Editing a minibinder against a bacterial FGGY carbohydrate kinase protein

The starting design was a 68-residue minibinder that lay against a bacterial protein containing an FGGY carbohydrate kinase N-terminal domain. Every structure and outcome here was predicted by a model, and none was tested in the laboratory.

Target sequence: MYLGLDLGTSGVKALLIDGDQRLVASATGELEVSRPHPGWSEQDPAAWIRATEAALEALKMSHGNMLAAVRGIGLSGQMHGATLLDQADRVLRPCILWNDTRSYRQAARLDADSRFRVITGNIVFSGFTAPKLVWVKENEPAIFARVHCVLLPKDYLRLWLAGERVFPPAAGGRLQLKRTPGNRKGR

Starting design: FRHLTPAARRTFERHLPIARGLVRALAAEDGETVDADAWNEAFDPRTGAVTLWNDERGKSFTFFELPR

Structure prediction before any mutation:
Amino acid sequence: MYLGLDLGTSGVKALLIDGDQRLVASATGELEVSRPHPGWSEQDPAAWIRATEAALEALKMSHGNMLAAVRGIGLSGQMHGATLLDQADRVLRPCILWNDTRSYRQAARLDADSRFRVITGNIVFSGFTAPKLVWVKENEPAIFARVHCVLLPKDYLRLWLAGERVFPPAAGGRLQLKRTPGNRKGR
Amino acid sequence: FRHLTPAARRTFERHLPIARGLVRALAAEDGETVDADAWNEAFDPRTGAVTLWNDERGKSFTFFELPR
Repeated sequence: MYLGLDLGTSGVKALLIDGDQRLVASATGELEVSRPHPGWSEQDPAAWIRATEAALEALKMSHGNMLAAVRGIGLSGQMHGATLLDQADRVLRPCILWNDTRSYRQAARLDADSRFRVITGNIVFSGFTAPKLVWVKENEPAIFARVHCVLLPKDYLRLWLAGERVFPPAAGGRLQLKRTPGNRKGR
Repeated sequence: FRHLTPAARRTFERHLPIARGLVRALAAEDGETVDADAWNEAFDPRTGAVTLWNDERGKSFTFFELPR
């Protein structure tokens, strides 16, 4: 059995496939998008966790023994979001989502600056995440000063899976995530 | 990636079809058909993780095996 998780903006989709890649079951945990201002789109990463738990609980209710037999997990999720963490992996603010337009001025400024194409670890983008970081630096400097790590939404979900142990641990094994400022661990 | 050990290569070859199968299944739940075999692929021999991505769709997908 293999589990697929897709962190979208309107929900977390969870599905099970068998060894022949046949769909066995699926469930969705619902999410809402907060729009505190025109053009803003935000989500609390804790809501991602609750939606994932809801989807997994639904699979557990309908296919509990098959869910317990999961041997591998595939993760995908929203692109270009910026999940900001401090040194203790605590979330510093709501995640600014991929369709948030607040940072368009910062994006235009960065497009004119060759330093905009910063590549650190696994982060390689057309610049959508970087403008959000510049916006936070300019508009929420106290939060920006505390940022230690930036993750894509799916990488935050992977971090939770590794730390919370959604499935029973195997002898001697566990998921590991590498954290450095500005890096994504989506491998 | 052409310098993988035989064990790492076997892990990649085992994981890649599973990752592609999950990508197809997730897309089908959205009413989409994707050519998962055409997605770019990367492999981490230290963890056994397979990453698939498609630049035109702006999506990436990572598969990893759970410890037993």

The binder's first helix rested on the target's strands, from P17 and I18 near target Q21 and Y2 to E29 and D30 beside target K13. The binder's third strand ran along target residues 71 to 76, with backbone hydrogen bonds from T62 to target L75 and from F64 to target I73. Just past that strand, binder L66 bonded to the backbone of target R71.

Mutant 1 combined A25W and F61W. In the binder's helix, A25 had touched target L15, while F61 in the third strand had lain on target G74, L75 and S76. The pair was computed to be unfavorable and was dropped. W25 left L15 for target I17, L23 and Q21, and W61 traded G74 for target D6. Binder T62 also lost its hydrogen bond to target K154. Either large ring may have been too bulky for its site.

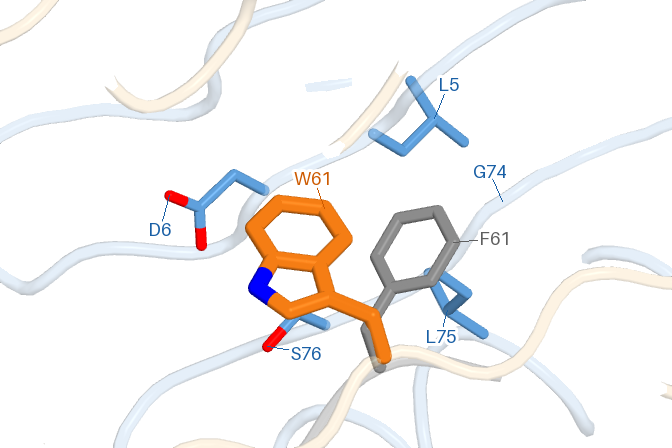
The F61W edit near target D6, G74, L75 and S76, with the old side chain gray, the new one orange and target residues blue. The close-ups each come from a single predicted structure, whose polar contacts are dashed; the discussion ignores those that don't recur across predictions.

Mutant 2 carried T51Y and E65S. T51, in the binder's second strand, had no consistent contact, and E65 only grazed target R71 and G72. Predicted binding was about the same, so the starting design was kept. The binder shifted, but Y51 merely brushed target R158 and N183, and S65 stayed peripheral, which probably explains the indifference.

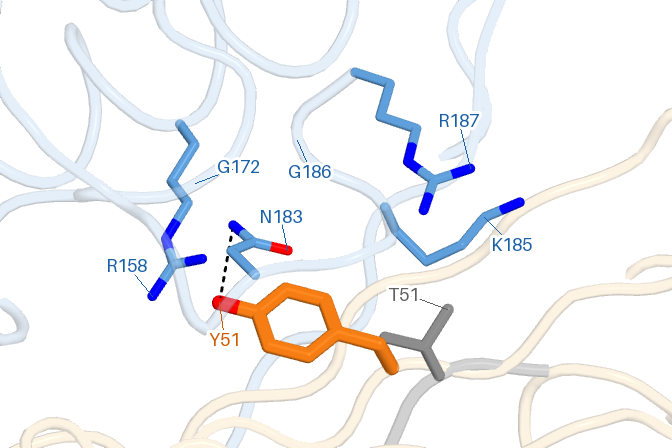
The T51Y edit with target R158, N183 and nearby residues.

Mutant 3 made the single edit F63D, replacing a third-strand ring that had covered target Y2, G72, I73 and G74. The modelled interface deteriorated sharply, and the edit was discarded. No reliable binding position emerged. Glycines have no side chain and leave a flat surface that a ring can cover. Aspartate probably failed to cover it and brought a charge that was costly to bury.

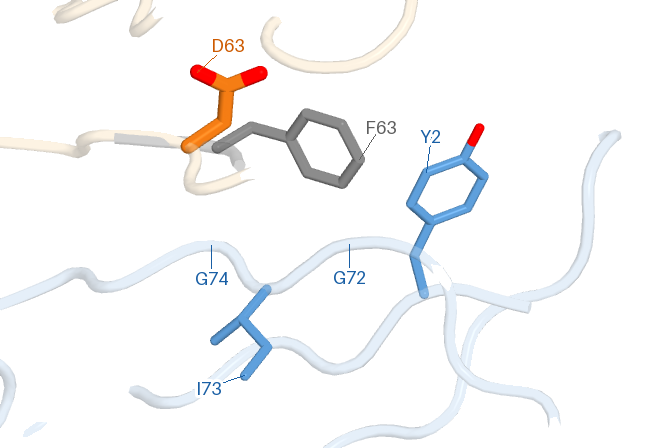
The F63D edit with target Y2, G72, I73 and G74.

Mutant 4 paired E29D with F61Y. Binder E29 had lain against target K13 and hydrogen-bonded to target S26, and F61 had covered target G74 to S76. This mutant underperformed the starting design in silico and was set aside. The binder moved, and the shorter D29 formed a salt bridge with K13 and touched target L15 but lacked the S26 bond. Y61 retained only S76. Lost packing may have outweighed the salt bridge, though the edits could not be separated.

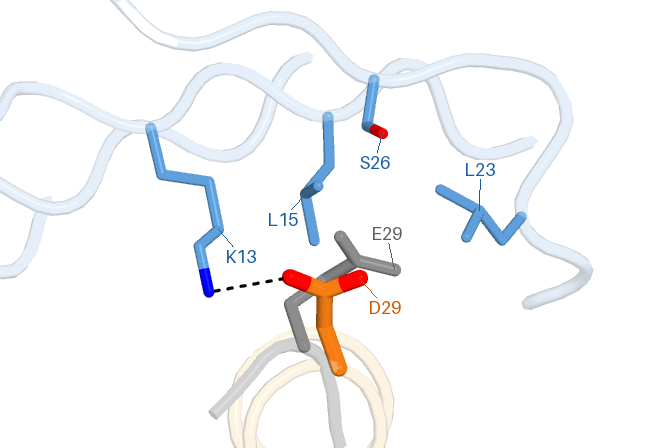
The E29D edit with target K13, L15, L23 and S26.

Mutant 5 introduced A25L and P67N. Binder A25 had rested on target L15, and P67, in the final loop, had only skimmed target R165. The result was expected to be a weaker binder and was not kept. L25 turned to target I17 and Q21, while N67 remained marginal. Binder L26 lost target D6, and E29 lost its bond to target S26, so the branched leucine may have unsettled the helix's fit.

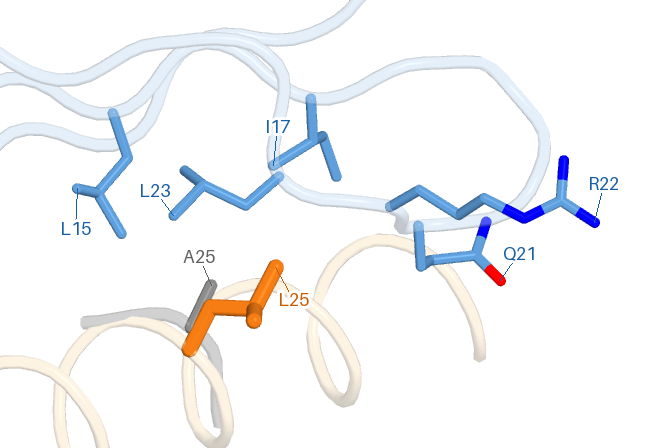
The A25L edit with target L15, I17, Q21 and L23.

Mutant 6 was F63T, at the binder ring that spanned target Y2 and G72 to G74. It was predicted to diminish binding greatly and was rejected. Again the model could not place the binder with confidence. Threonine is uncharged and suits strands, so charge alone was unlikely to explain mutant 3. The shared loss of a broad hydrophobic surface fitted both results.

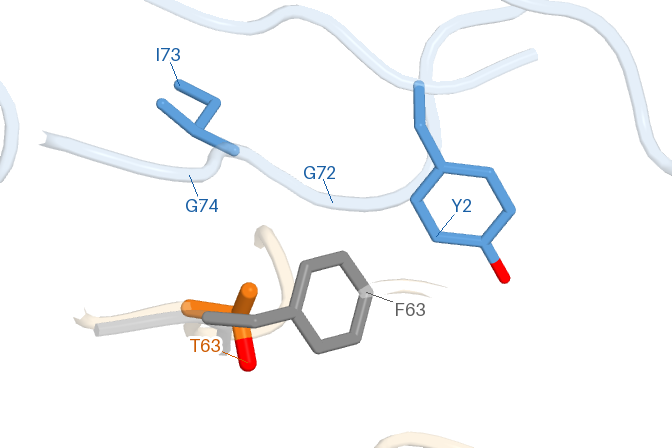
The F63T edit with target Y2, G72, I73 and G74.

Mutant 7 added a hydroxyl through F64Y. Besides its backbone bond, binder F64 had nestled against target I73, L75 and R158. The modelled interface was neither better nor worse, and phenylalanine stayed. Y64 kept the backbone bond and gained a hydrogen bond to R158, but no longer packed against I73. The gain and loss may have cancelled.

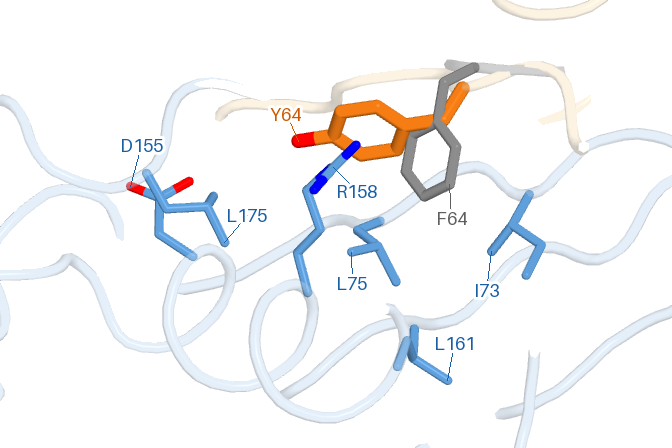
The F64Y edit with target I73, L75 and R158.

Mutant 8 changed two helix leucines, with L22I and L26A. Binder L22 had touched target Y2, L3 and I17, and L26 had reached target D6 and L15. Together the edits were computed to be unfavorable, and neither was retained. I22 lost L3, A26 scarcely reached L15, and the binder shifted. Thinner hydrophobic packing under the helix was a plausible cause.

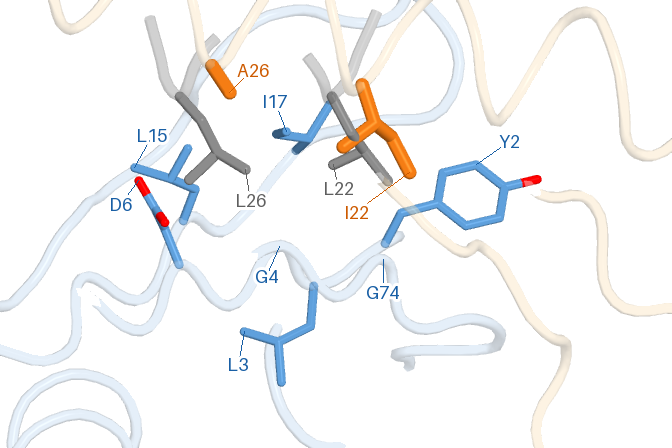
The L22I and L26A edits with target Y2, L3, D6, L15 and I17.

Mutant 9 carried P17N and I18L. Binder P17 had made a backbone hydrogen bond to target Q21, and I18 had leaned on target Y2. In silico it matched the starting design, which remained the best design so far. Both contacts survived, probably because a backbone bond needs no particular side chain and leucine is much like isoleucine.

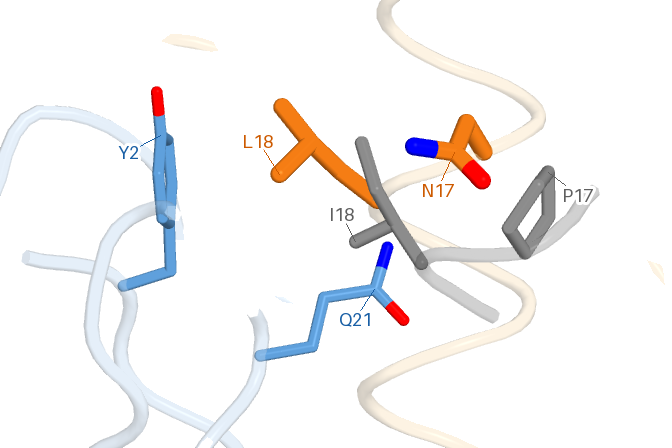
The P17N and I18L edits with target Y2 and Q21.

Mutant 10 put F64H at the binder position touching target I73, L75 and R158. Predicted binding hardly moved, and the edit was not adopted. H64 held the backbone bond and both touched and hydrogen-bonded to R158, while giving up packing on I73 and L75. As with tyrosine, a polar contact seemed to offset a hydrophobic loss.

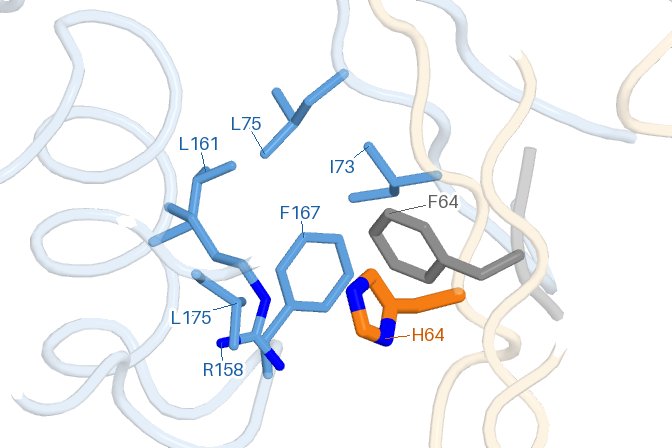
The F64H edit with target I73, L75 and R158.

Mutant 11 joined L26I with R57N. Binder L26 had contacted target D6 and L15, whereas loop residue R57 had no regular partner. The pair was computed to be roughly neutral, leaving the starting design in place. I26 kept D6 but lost L15, and N57 only brushed target M79. Isoleucine perhaps preserved enough of leucine's bulk.

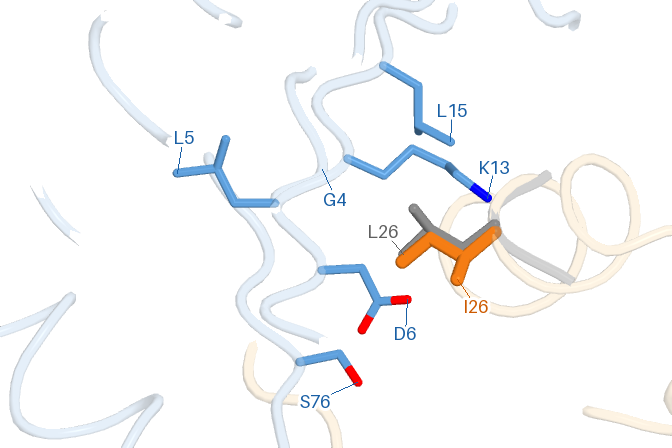
The L26I edit with target D6, K13 and L15.

Mutant 12 made the single edit L66W. This binder loop residue had sat against target V70, R71, I73 and F167. The mutant outperformed the starting design in silico and became the best design so far. W66 preserved the backbone bond to R71 and now packed against target G72, I73 and L161. Its broad ring probably fitted the hydrophobic surface between the target's strand and helix better than leucine had.

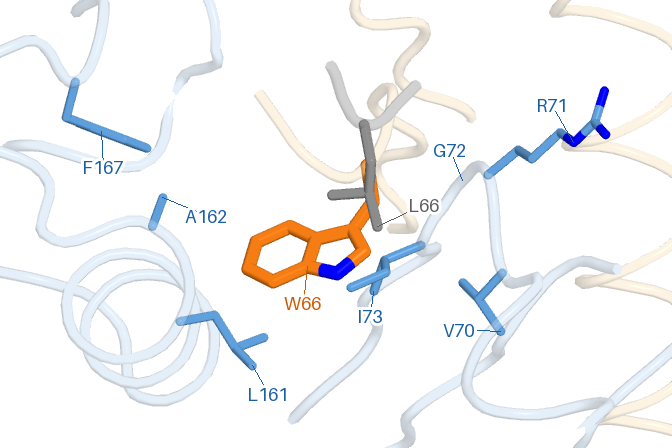
The L66W edit with target R71, G72, I73, L161 and F167.

Mutant 13 added P17F and A25D to the W66 design. Binder P17 had bonded through its backbone to target Q21, and A25 had touched target L15. The edits were predicted to diminish binding and were dropped. F17 kept the bond and also leaned on Q21, while D25 moved to target I17 as the binder shifted. A carboxylate among hydrophobic residues was the likelier problem, although it was not tested alone.

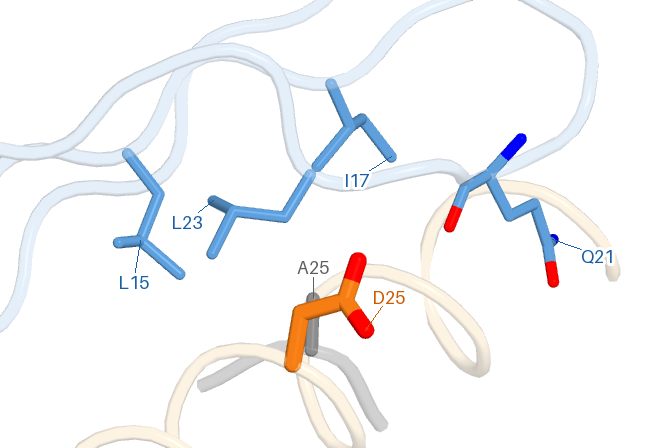
The A25D edit with target L15, I17, Q21 and L23.

Mutant 14 combined L26M with F64H. Binder L26 had touched target D6 and L15, and F64 had touched target I73, L75 and R158. This was expected to be a much weaker binder than the W66 design, which was kept. H64 behaved as before, and M26 reached further, adding target G4, L5 and S76. However, the helix lost its bonds to target Q21, and binder L22 left target Y2. Methionine may have pried the helix away, but histidine had been neutral only without W66, so the cause remained uncertain.

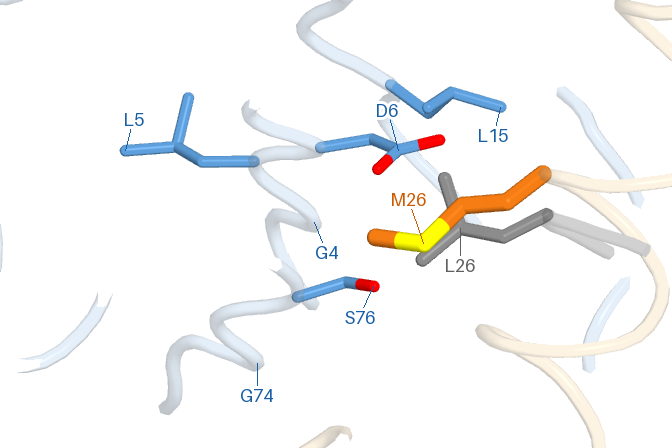
The L26M edit with target G4, L5, D6, L15 and S76.

Mutant 15 edited the third strand with K59W and F63N. In the best design so far, K59 had formed a salt bridge with target D6, and F63 had covered target Y2, G72 and I73. The modelled interface deteriorated severely, and both edits were abandoned. W59 lost the salt bridge but spread over target D6 and S76 to Q78. N63 only grazed target I73 and G74, and binder L22 lost target Y2 and L3. Given mutants 3 and 6, removing F63 was the probable cause.

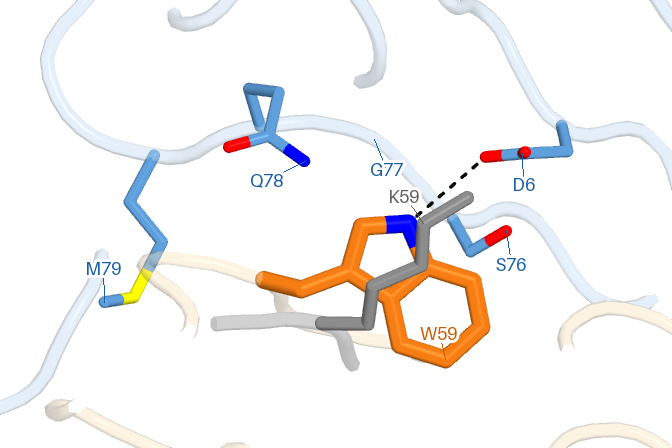
The K59W edit with target D6, S76, G77, Q78 and M79.

Mutant 16 brought together A49D and F61L. A49, in the binder's second strand, had no lasting contact, and F61 had lain on target G74 to S76. The pair was predicted to boost binding, making this the best design so far. D49 formed a salt bridge with target R158, and L61 kept G74 and S76. Binder W53 and G58 engaged target M79, and K59 reached target Q78. The charge pair may have helped, as may a smaller residue that let the strand settle, but neither edit was isolated.

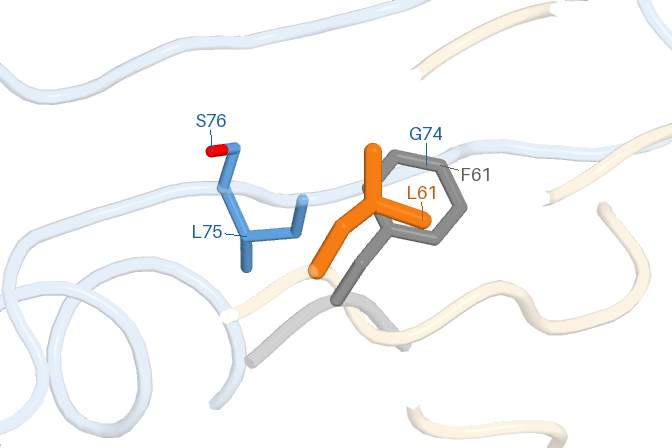
The F61L edit with target G74, L75 and S76.

Mutant 17 applied A25K to that design, at the binder alanine resting on target L15. Computed binding was essentially unchanged, so alanine stayed. K25 kept L15 and added target I17. Its flexible chain could presumably lie on these residues with the charge exposed. Tryptophan, leucine and aspartate had each lost L15, though always alongside another edit.

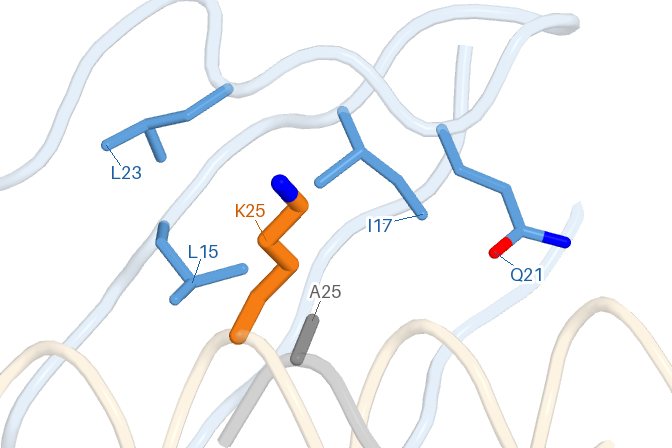
The A25K edit with target L15, I17, Q21 and L23.

The best design overall was mutant 16, carrying A49D, F61L and L66W. It had a confidently modelled interface and was expected to be a far stronger binder than the start.

Final design: FRHLTPAARRTFERHLPIARGLVRALAAEDGETVDADAWNEAFDPRTGDVTLWNDERGKSLTFFEWPR

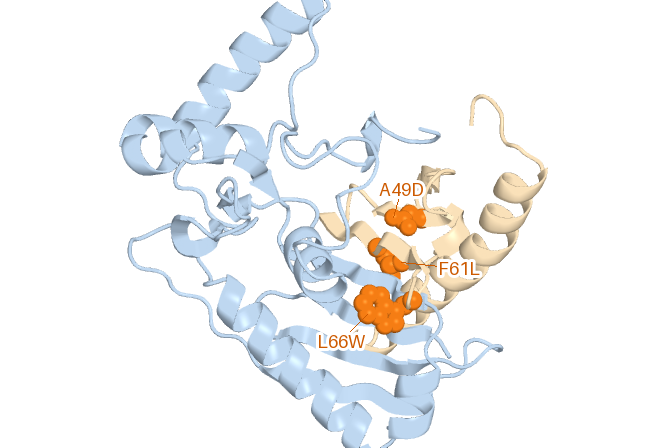
The final complex, with the target pale blue, the binder pale orange and the side chains that differ from the start as orange spheres.

For this target, the predictions favored a binder strand paired with the target's backbone from R71 to M79. The clearest needs were phenylalanine at binder position 63, over target Y2 and G72, and tryptophan at 66, against target I73 and L161. Binder position 64 accepted phenylalanine, tyrosine or histidine in the starting design. Leucine at 61 and aspartate at 49, facing target R158, were favored as a pair.

On the binder's helix, the predictions favored keeping leucines at 22 and 26, alanine or lysine at 25 against target L15, and E29 and D30 beside target K13. They argued most strongly against small polar residues at 63. Less certainly, because other edits came with them, they disfavored larger rings at 61, alanine or methionine at 26, and tryptophan, leucine or aspartate at 25.